Mutating a nanobody against an HNH nuclease domain

How do you grip a patch where greasy helix side chains and exposed backbone sit among lysines and an arginine? A binder has to cover the nonpolar surface while replacing the hydrogen bonds that the polar groups make with water. The target here is an HNH nuclease domain-containing protein from Pseudomonadota, and the binder is a nanobody. All structures and effects on binding come from computational prediction, not measurement.

Target sequence: MYNSALNKYAEYLQEGFDSDIESDVEAIMEDGYASNTEKASLLKTRIGQGNFRQKLIALWGGCAVTGYKDTSMLVASHIKPWRASSNAERLDRFNGLLLLPTLDKAFDSGLISFDAAGKVLISPLLQEPGTLGVSPDMKVKLQAEHQEYMHFHREQVFRDT

Starting nanobody: EVQLVESGGGLVQAGGSLGLSCSASGLTISDYLMGWYRQAPGKQREFVARIAVVGNTDYADTVKGRFTISRDNAKNTVYLQMNSLKPEDTAVYYCSSMISRDYHYWGQGTLVTVSS

The predicted pose of the binder on its target:
């Protein structure tokens, strides 16, 4: 319980919501329930996640799959899951896709992935993919630096059965 | 010091073509979302085109099919090829680099005038 509020706040920051870093920093500093040590840890996480999201916006320009351009509607999604990633990997722009929320959920759940050429892989467990905007023609422009991360996702996250 | 310098503006007749360039110094364009915006007299600055690091492009609906953004990373230069120009394309065109959600570098602009 001691870290429940910080975990919820870290999950909010992890989702990559379109928040002003300065506004988020001010809210953290004004939190009357967190200790100074907890505030410092949360600030470090928020600054790192904010930088990661901005790097993904520069890298992808919009949704990596659909090209949807309003980045306020897009999620910064780690390819190799955050919990399985080192600190360097968590901040690496090539360990991320910028995705529409439905695609992010499917990707994080292992219901879609991408092959080495960037073509979508659709799990047989994904019901009604067309209704969710998932089609077999979808692809992403993977760079060489994405390949190890996407290999991990295909092997450890994607649900082939 | 970051500088974005636009060039290639001028007077062109409707239906014509014009190529703009944006030369960058103090930043490496291959690491940034680069774009073009424009501002007609009495109007707000509006988005025209942008190019992401991986090469994905996006265009305002009013210019799709007529304008092409590209870049040359070796020359640290971004381009806007404008074809089938219309009088409503008359504006000052600005090069932009998005540094963060809240901060862009802007060039000084180059004037494009399309006469009928």
């Amino acid at each position: 319980m001691y870290n429940s509020a910080l975990n919820k706040y870290a999950e909010y920051l992890q989702e990559g919501f379109d928040s002003d870093i300065e506004s988020d920093v001010e809210a953290i500093m004004e939190d009357g329930y967190a200790s100074n040590t907890e505030k410092a840890s949360l600030l470090k996480t928020r600054i790192g996640q904010g930088n990661f999201r901005q790097k993904l916006i520069a890298l992808w320009g919009g949704c990596a799959v659909t090209g949807y351009k309003d980045t306020s509607m897009l999620v910064a999604s780690h390819i190799k899951p955050w919990r399985a990633s080192s600190n360097a990997e968590r901040l690496d722009r090539f360990n991320g896709l910028l995705l529409l929320p439905t695609l992010d959920k499917a990707f994080d759940s292992g219901l879609i992935s991408f092959d080495a050429a960037g073509k979508v892989l659709i799990s047989p467990l994904l019901q009604e993919p067309g209704t969710l905007g998932v089609s077999p023609d979808m692809k992403v422009k993977l760079q060489a630096e994405h390949q190890e991360y996407m290999h991990f996702h295909r092997e450890q996250v994607f649900r082939d059965t | 010091e970051v500088q974005l310098v636009e060039s290639g503006g001028g007077l062109v007749q409707a239906g014509g073509s014009l190529g703009l360039s944006c030369s960058a110094s103090g930043l490496t364009i291959s690491d940034y979302l680069m774009g073009w915006y424009r501002q007609a007299p009495g109007k707000q600055r509006e988005f025209v085109a942008r190019i992401a690091v991986v090469g994905n492009t996006d265009y305002a609906d009013t210019v799709k099919g007529r304008f092409t953004i590209s870049r040359d990373n070796a020359k640290n230069t971004v381009y806007l090829q404008m074809n089938s120009l219309k009088p409503e394309d008359t504006a000052v065109y600005y090069c932009s680099s998005m540094i963060s959600r809240d901060y862009h570098y802007w060039g000084q602009g180059t004037l494009v005038t399309v006469s009928s």

Numbering is sequential along each chain, with no antibody scheme. Mutations are always in the nanobody, and each mutant is built on and compared with the current lead, initially the starting design.

The first mutant is Leu33Ala + Arg50His + Arg101Asn. Leu33 rests on target Ala58, Arg50 hydrogen bonds to the backbone of target Gly61 and Lys69, and Arg101 pairs with target Asp18. Predicted affinity falls sharply, and no reliable pose emerges. Shortening three contacting side chains together may remove too much.

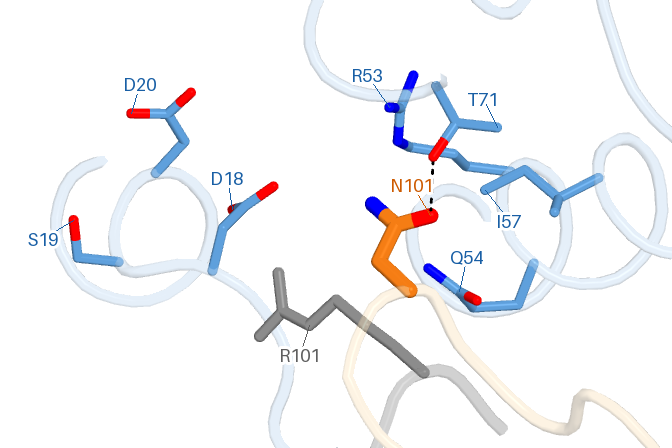
Arg101Asn near target Asp18 and Gln54, with the old side chain gray, the new one orange and target residues blue. Dashes in these pictures mark polar contacts in a single prediction; the text goes by what most predictions agree on, which may be fewer bonds.

Leu33Tyr + Gly55Leu + Asp58Glu enlarges the leucine on target Ala58, a glycine grazing target Lys141 and an aspartate lying against target Lys69. It is predicted to destabilize the complex severely. The model cannot place it convincingly, so crowding is only a guess.

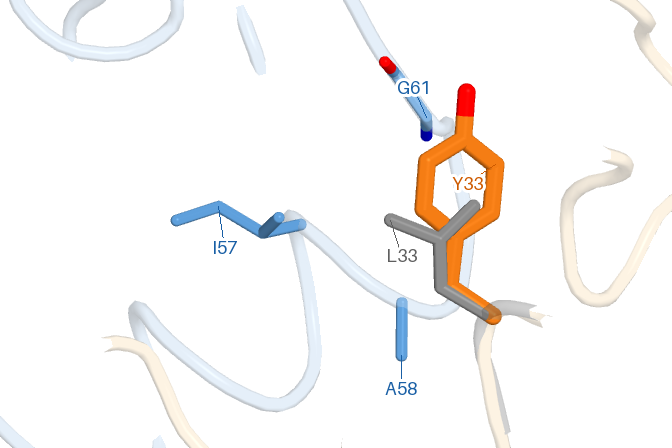
Leu33Tyr overlaid on the lead's pose, near target Ile57, Ala58 and Gly61.

In Leu33Ala + Ala52Ile + Asn56Tyr, two CDR2 positions join residue 33. Ala52 sits on target Trp60, while Asn56 hydrogen bonds to that residue's backbone and to target Lys141. Predicted affinity falls. The nanobody docks differently, with Ile52 on target Val157 and Arg159 and Tyr56 bonding to target Lys105, perhaps because the larger residues no longer fit beside the tryptophan.

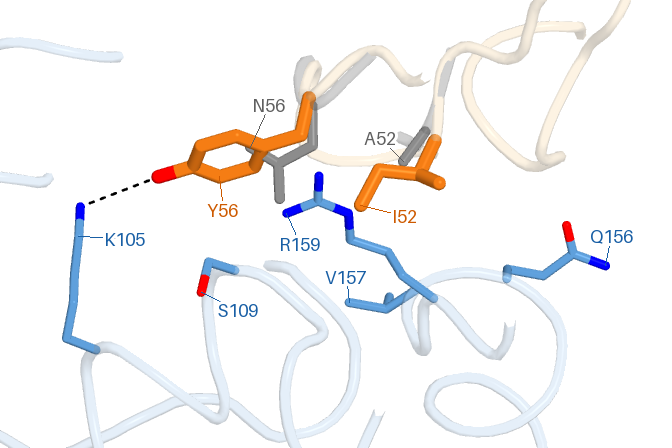
Ala52Ile + Asn56Tyr near target Lys105, Val157 and Arg159, with the old binder laid onto the new pose.

Next comes Arg50Trp + Ala52Leu + Ser100Leu, replacing the backbone-binding arginine, the alanine on target Trp60 and a serine that brushes target Gln54. The predicted loss of affinity is large, with no dependable pose. Added bulk is a plausible cause at any of the three.

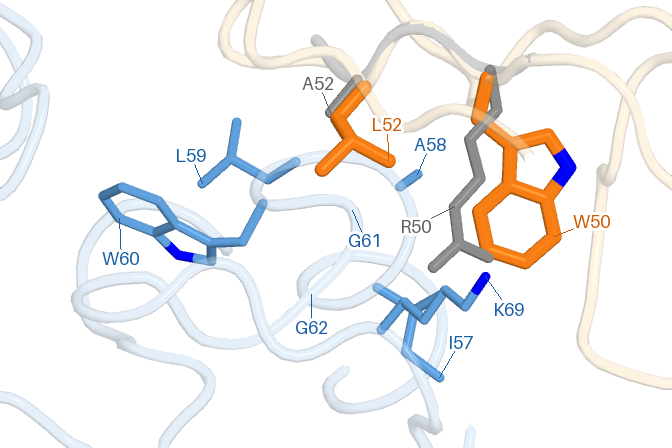
Arg50Trp + Ala52Leu on the lead's pose, beside target Trp60, Gly61 and Lys69.

Asp31Val + Gly55Ser + Ser100Gly alters CDR1's salt bridge to target Arg93 and the light contacts with target Lys141 and Gln54. The complex is predicted to be much less stable, and its arrangement is uncertain. Valine cannot pair with arginine, though the glycine swaps could also disturb the loops.

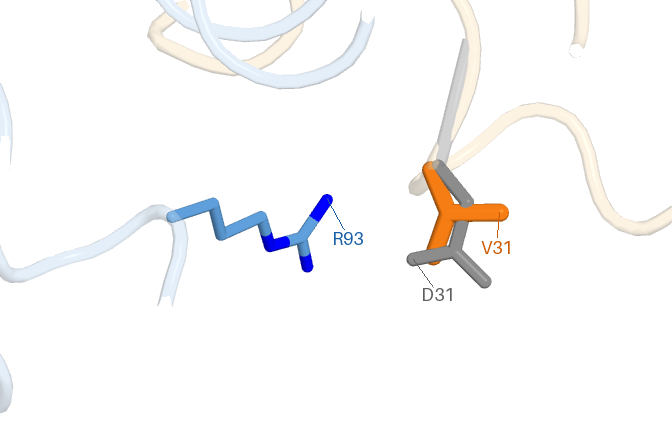
Asp31Val superposed on the lead's pose, facing target Arg93.

Leu33Ala + Ala52Met + Asn56Tyr revisits the residues touching target Ala58, Trp60 and Lys141. Predicted affinity drops steeply. Only residue 52 differs from the third mutant, and with methionine even the alternative pose fails to hold.

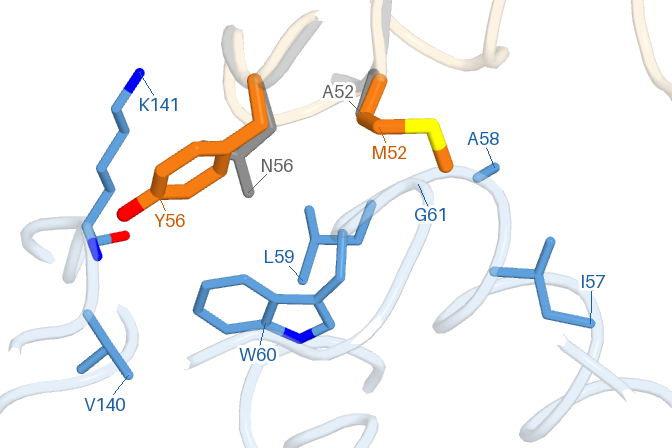
Ala52Met + Asn56Tyr placed on the lead's pose, near target Trp60 and Lys141.

Val54Gln + Ser100Gln + Asp102Leu involves a well-connected residue: Val54 bonds backbone to backbone with target Leu59 and nestles against target Leu59, Trp60 and Gln143. Ser100 skims target Gln54, and Asp102 has no lasting contact. The mutant is predicted to destabilize the complex greatly and has no trustworthy pose. A polar amide may suit the valine's largely nonpolar niche poorly.

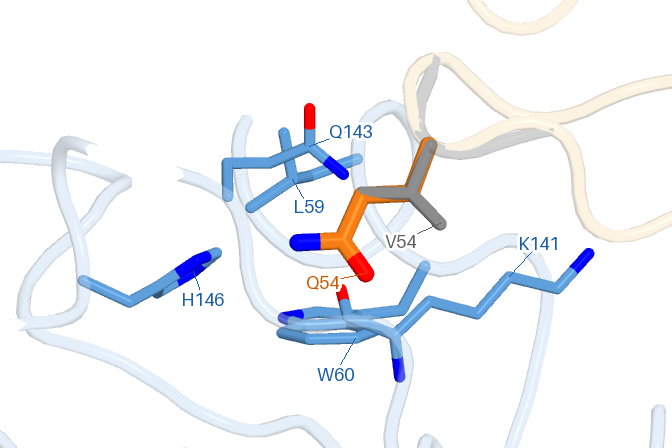
Val54Gln mapped onto the lead's pose, among target Leu59, Trp60 and Gln143.

Asn56Gly + Asp102Arg removes the amide linking target Trp60 and Lys141 and reverses a charge that touches nothing steadily. Predicted affinity goes down. Neither new residue keeps a contact, although binder Gly55 gains a backbone bond to target Leu59. The missing asparagine bonds are the likelier cause.

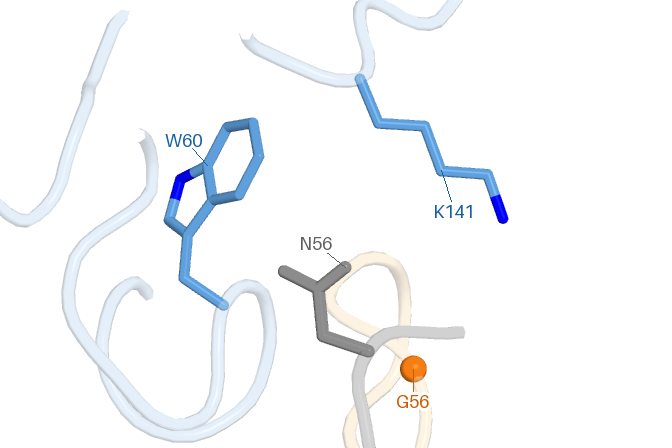
Asn56Gly beside target Trp60 and Lys141.

Val53Phe + Val54Ile + Tyr59Arg changes both valines that pair with the backbone of target Ala58 and Leu59, plus a tyrosine just reaching target Lys69. Predicted affinity is essentially unchanged, so the lead stays. Phe53 reaches target Arg93 and Phe94, Ile54 keeps the valine's backbone bond, and binder Asp58 forms a salt bridge with target Lys69. However, residue 53 loses its backbone bond to target Leu59, and Asn56 its bond to target Lys141, so gains and losses may cancel.

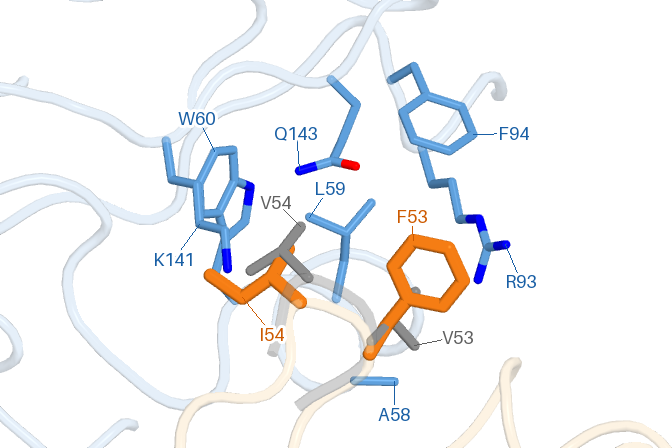
Val53Phe + Val54Ile near target Leu59, Trp60, Arg93 and Phe94.

Arg50Thr + Asn56Leu replaces both side chains that bond to the backbone of target Trp60, Gly61 and Lys69. Strong destabilization is predicted, without a settled pose. Threonine is probably too short for the job, and leucine's side chain cannot hydrogen bond.

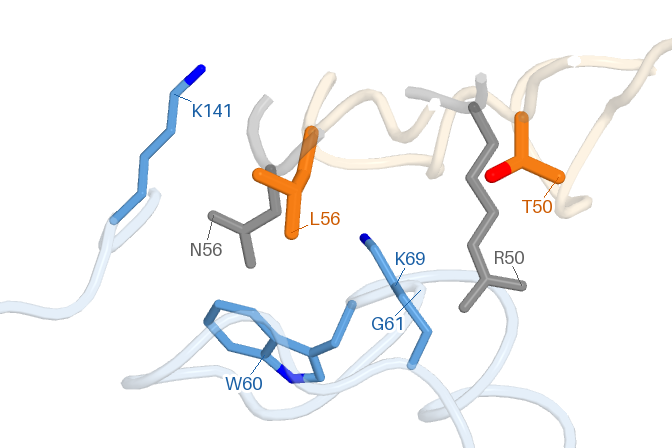
Arg50Thr + Asn56Leu near target Trp60, Gly61, Lys69 and Lys141.

Arg50Lys + Ser100Arg keeps the positive charge by target Gly61 and Lys69 and adds one where serine grazes target Gln54. Predicted affinity plunges, and no credible pose remains. This pair alone cannot show which mutation is responsible.

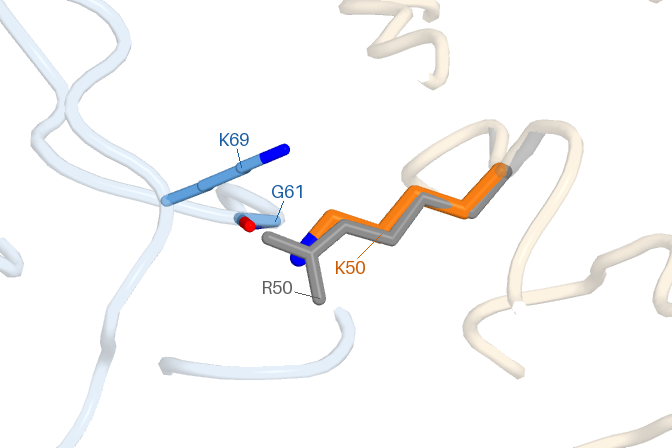
Arg50Lys overlaid on the lead's pose, next to target Gly61 and Lys69.

Gly55Thr + Asn56Asp + Arg101Ser changes two neighbors of target Lys141 and the partner of target Asp18. This is predicted to destabilize the complex heavily, leaving the docking unresolved. Aspartate might attract the lysine, but it cannot donate a hydrogen bond to a backbone carbonyl as asparagine can.

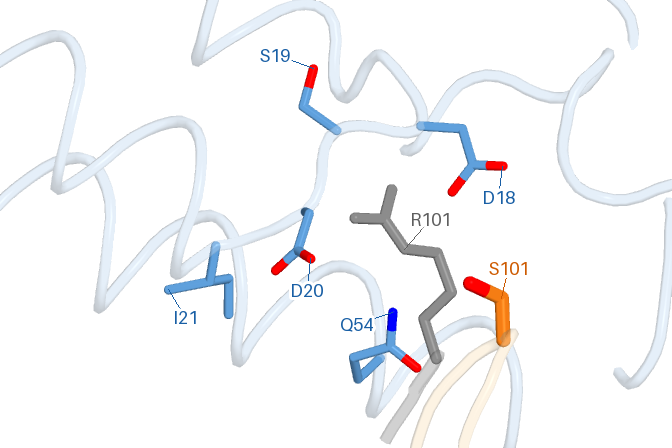
Arg101Ser set on the lead's pose, near target Asp18 and Gln54.

Arg50Lys + Ile99Leu + Tyr103Leu combines the swap near target Gly61 and Lys69 with two CDR3 positions that lack steady contacts. Predicted affinity rises, and this becomes the current lead. The pose shifts: Lys50 only grazes target Gly61, Leu99 lightly meets the target helix, and Leu103 stays clear. Binder Met98 now lies on target Ala58 and Ser100 on target Lys55, while Asp31 adds a backbone hydrogen bond to target Arg93. Better seating of CDR3 may explain the gain. Since lysine is tolerated here, Ser100Arg looks the likelier culprit earlier.

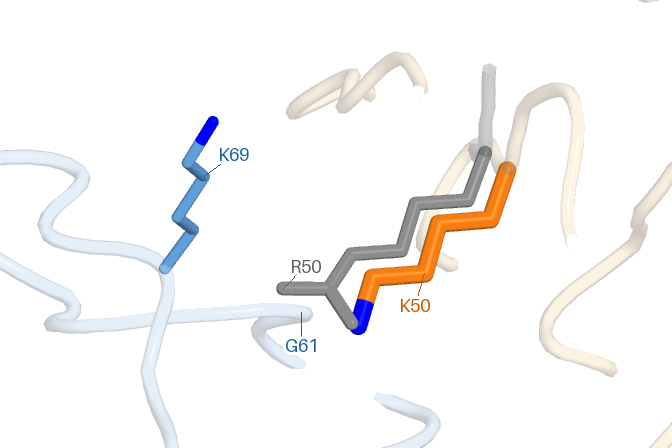
Arg50Lys beside target Gly61 and Lys69.

On this lead, Val53Ile + Ser100Trp enlarges the valine paired with target Ala58 and Leu59 and the serine against target Lys55. Predicted affinity falls a long way, with no well-defined pose. An indole may be too large to sit so close to the helix.

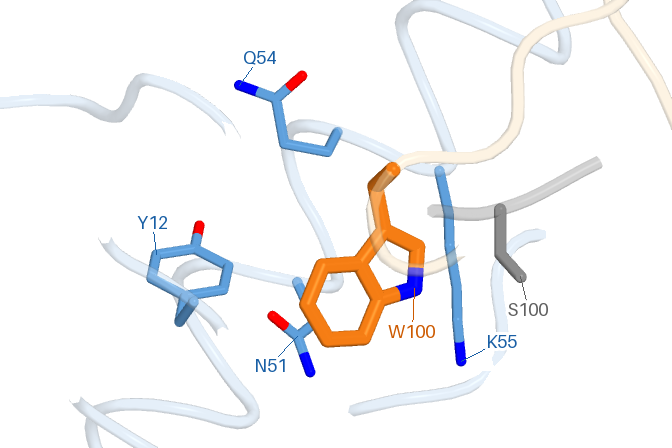
Ser100Trp near target Tyr12, Gln54 and Lys55.

Val53Ile + Tyr59Thr pairs the same valine swap with a tyrosine that now has no steady contact. It is predicted to destabilize the complex. Ile53 keeps both backbone bonds and Thr59 brushes target Lys69, so the contacts do not explain the loss. The milder result does point to Ser100Trp for much of the previous drop.

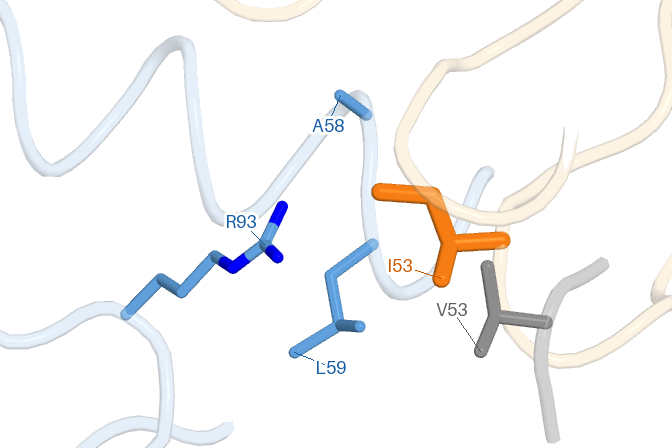
Val53Ile near target Ala58, Leu59 and Arg93.

Met98Tyr + Arg101Val changes the methionine on target Ala58 and the arginine that now lies on target Tyr12 and pairs with target Glu15. The pair is predicted to stabilize the complex and is carried forward. Tyr98 spreads across target Gln54, Ile57 and Ala58. Val101 meets target Glu15 and Gln54, bonding to the latter through its backbone, and Ser100 moves from target Lys55 to Gln54. Broader helix coverage seems to outweigh the lost salt bridge, though neither mutation is tested alone.

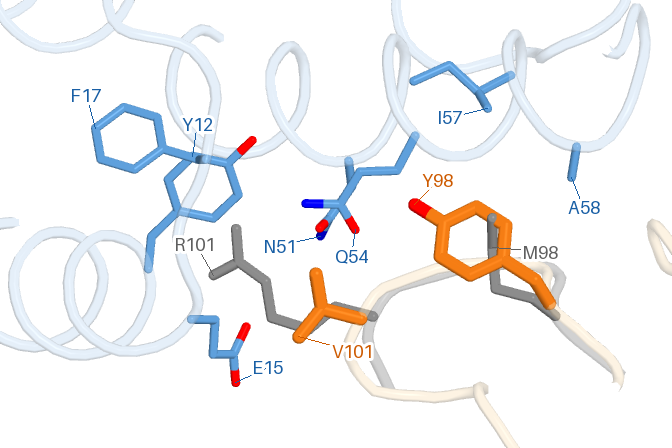
Met98Tyr + Arg101Val near target Glu15, Gln54, Ile57 and Ala58.

Asn56Arg + Tyr59His replaces the amide bridging target Trp60 and Lys141 and a tyrosine again skimming target Lys69. Predicted affinity is far lower, and no stable placement appears. Arginine would bring both bulk and a like charge next to target Lys141.

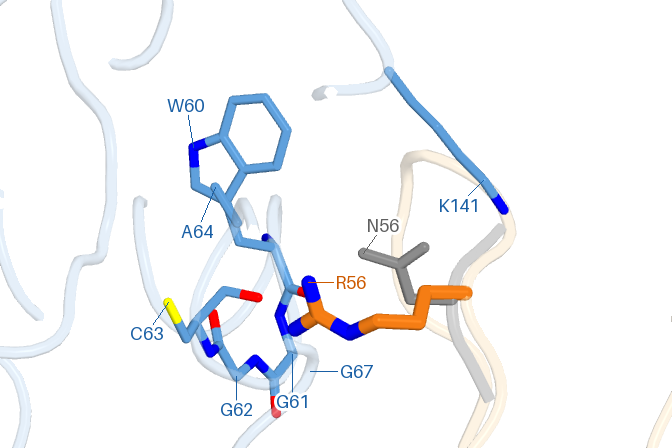
Asn56Arg laid onto the lead's pose, near target Trp60 and Lys141.

Asp31Ile + Tyr98Lys swaps out the partner of target Arg93 and the ring covering target Gln54, Ile57 and Ala58. The prediction is a major destabilization, with no convincing pose. Losing the salt bridge or putting a charge on nonpolar surface could each account for it.

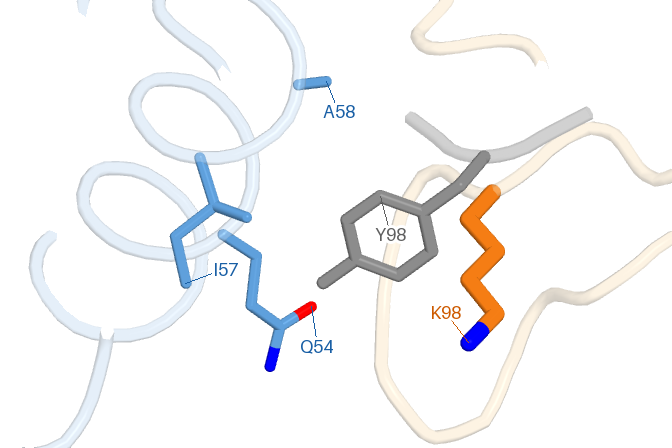
Tyr98Lys superposed on the lead's pose, by target Gln54, Ile57 and Ala58.

The best design overall carries Arg50Lys + Met98Tyr + Ile99Leu + Arg101Val + Tyr103Leu. Its predicted affinity is far above the starting design's, though the modelled interface is only moderately certain.

Final sequence: EVQLVESGGGLVQAGGSLGLSCSASGLTISDYLMGWYRQAPGKQREFVAKIAVVGNTDYADTVKGRFTISRDNAKNTVYLQMNSLKPEDTAVYYCSSYLSVDLHYWGQGTLVTVSS

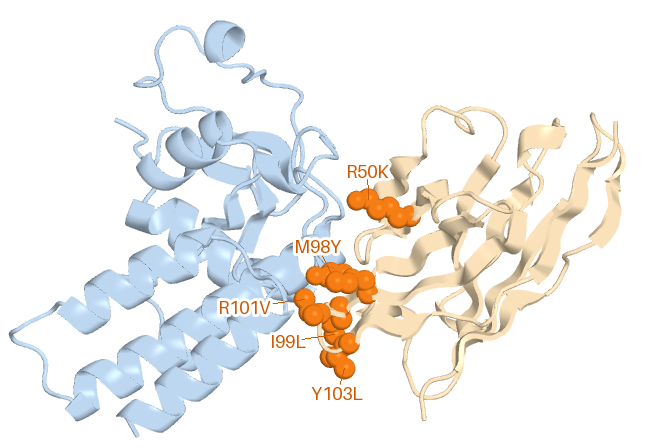
The final complex, with the target pale blue, the nanobody pale orange and the mutated side chains as orange spheres.

For this target, the predictions favor a compact CDR2: small Ala52 on target Trp60, nonpolar residues at 53 and 54 pairing with the backbone of target Ala58 and Leu59, and Asn56 bridging target Trp60 and Lys141. A long, positive side chain at 50 reaches the backbone of target Gly61, while CDR1 supplies Asp31 for target Arg93 and Leu33 for target Ala58. CDR3 does best covering the target helix from Gln54 to Ala58 with aromatic Tyr98, aliphatic Leu99 and Val101, and small, polar Ser100.

The predictions argue against bulk at binder positions 52 and 100, losing the acid at 31, and replacing Leu33, Gly55 or Asn56. Every mutant changes several residues at once, so these are patterns across mutants and not isolated effects.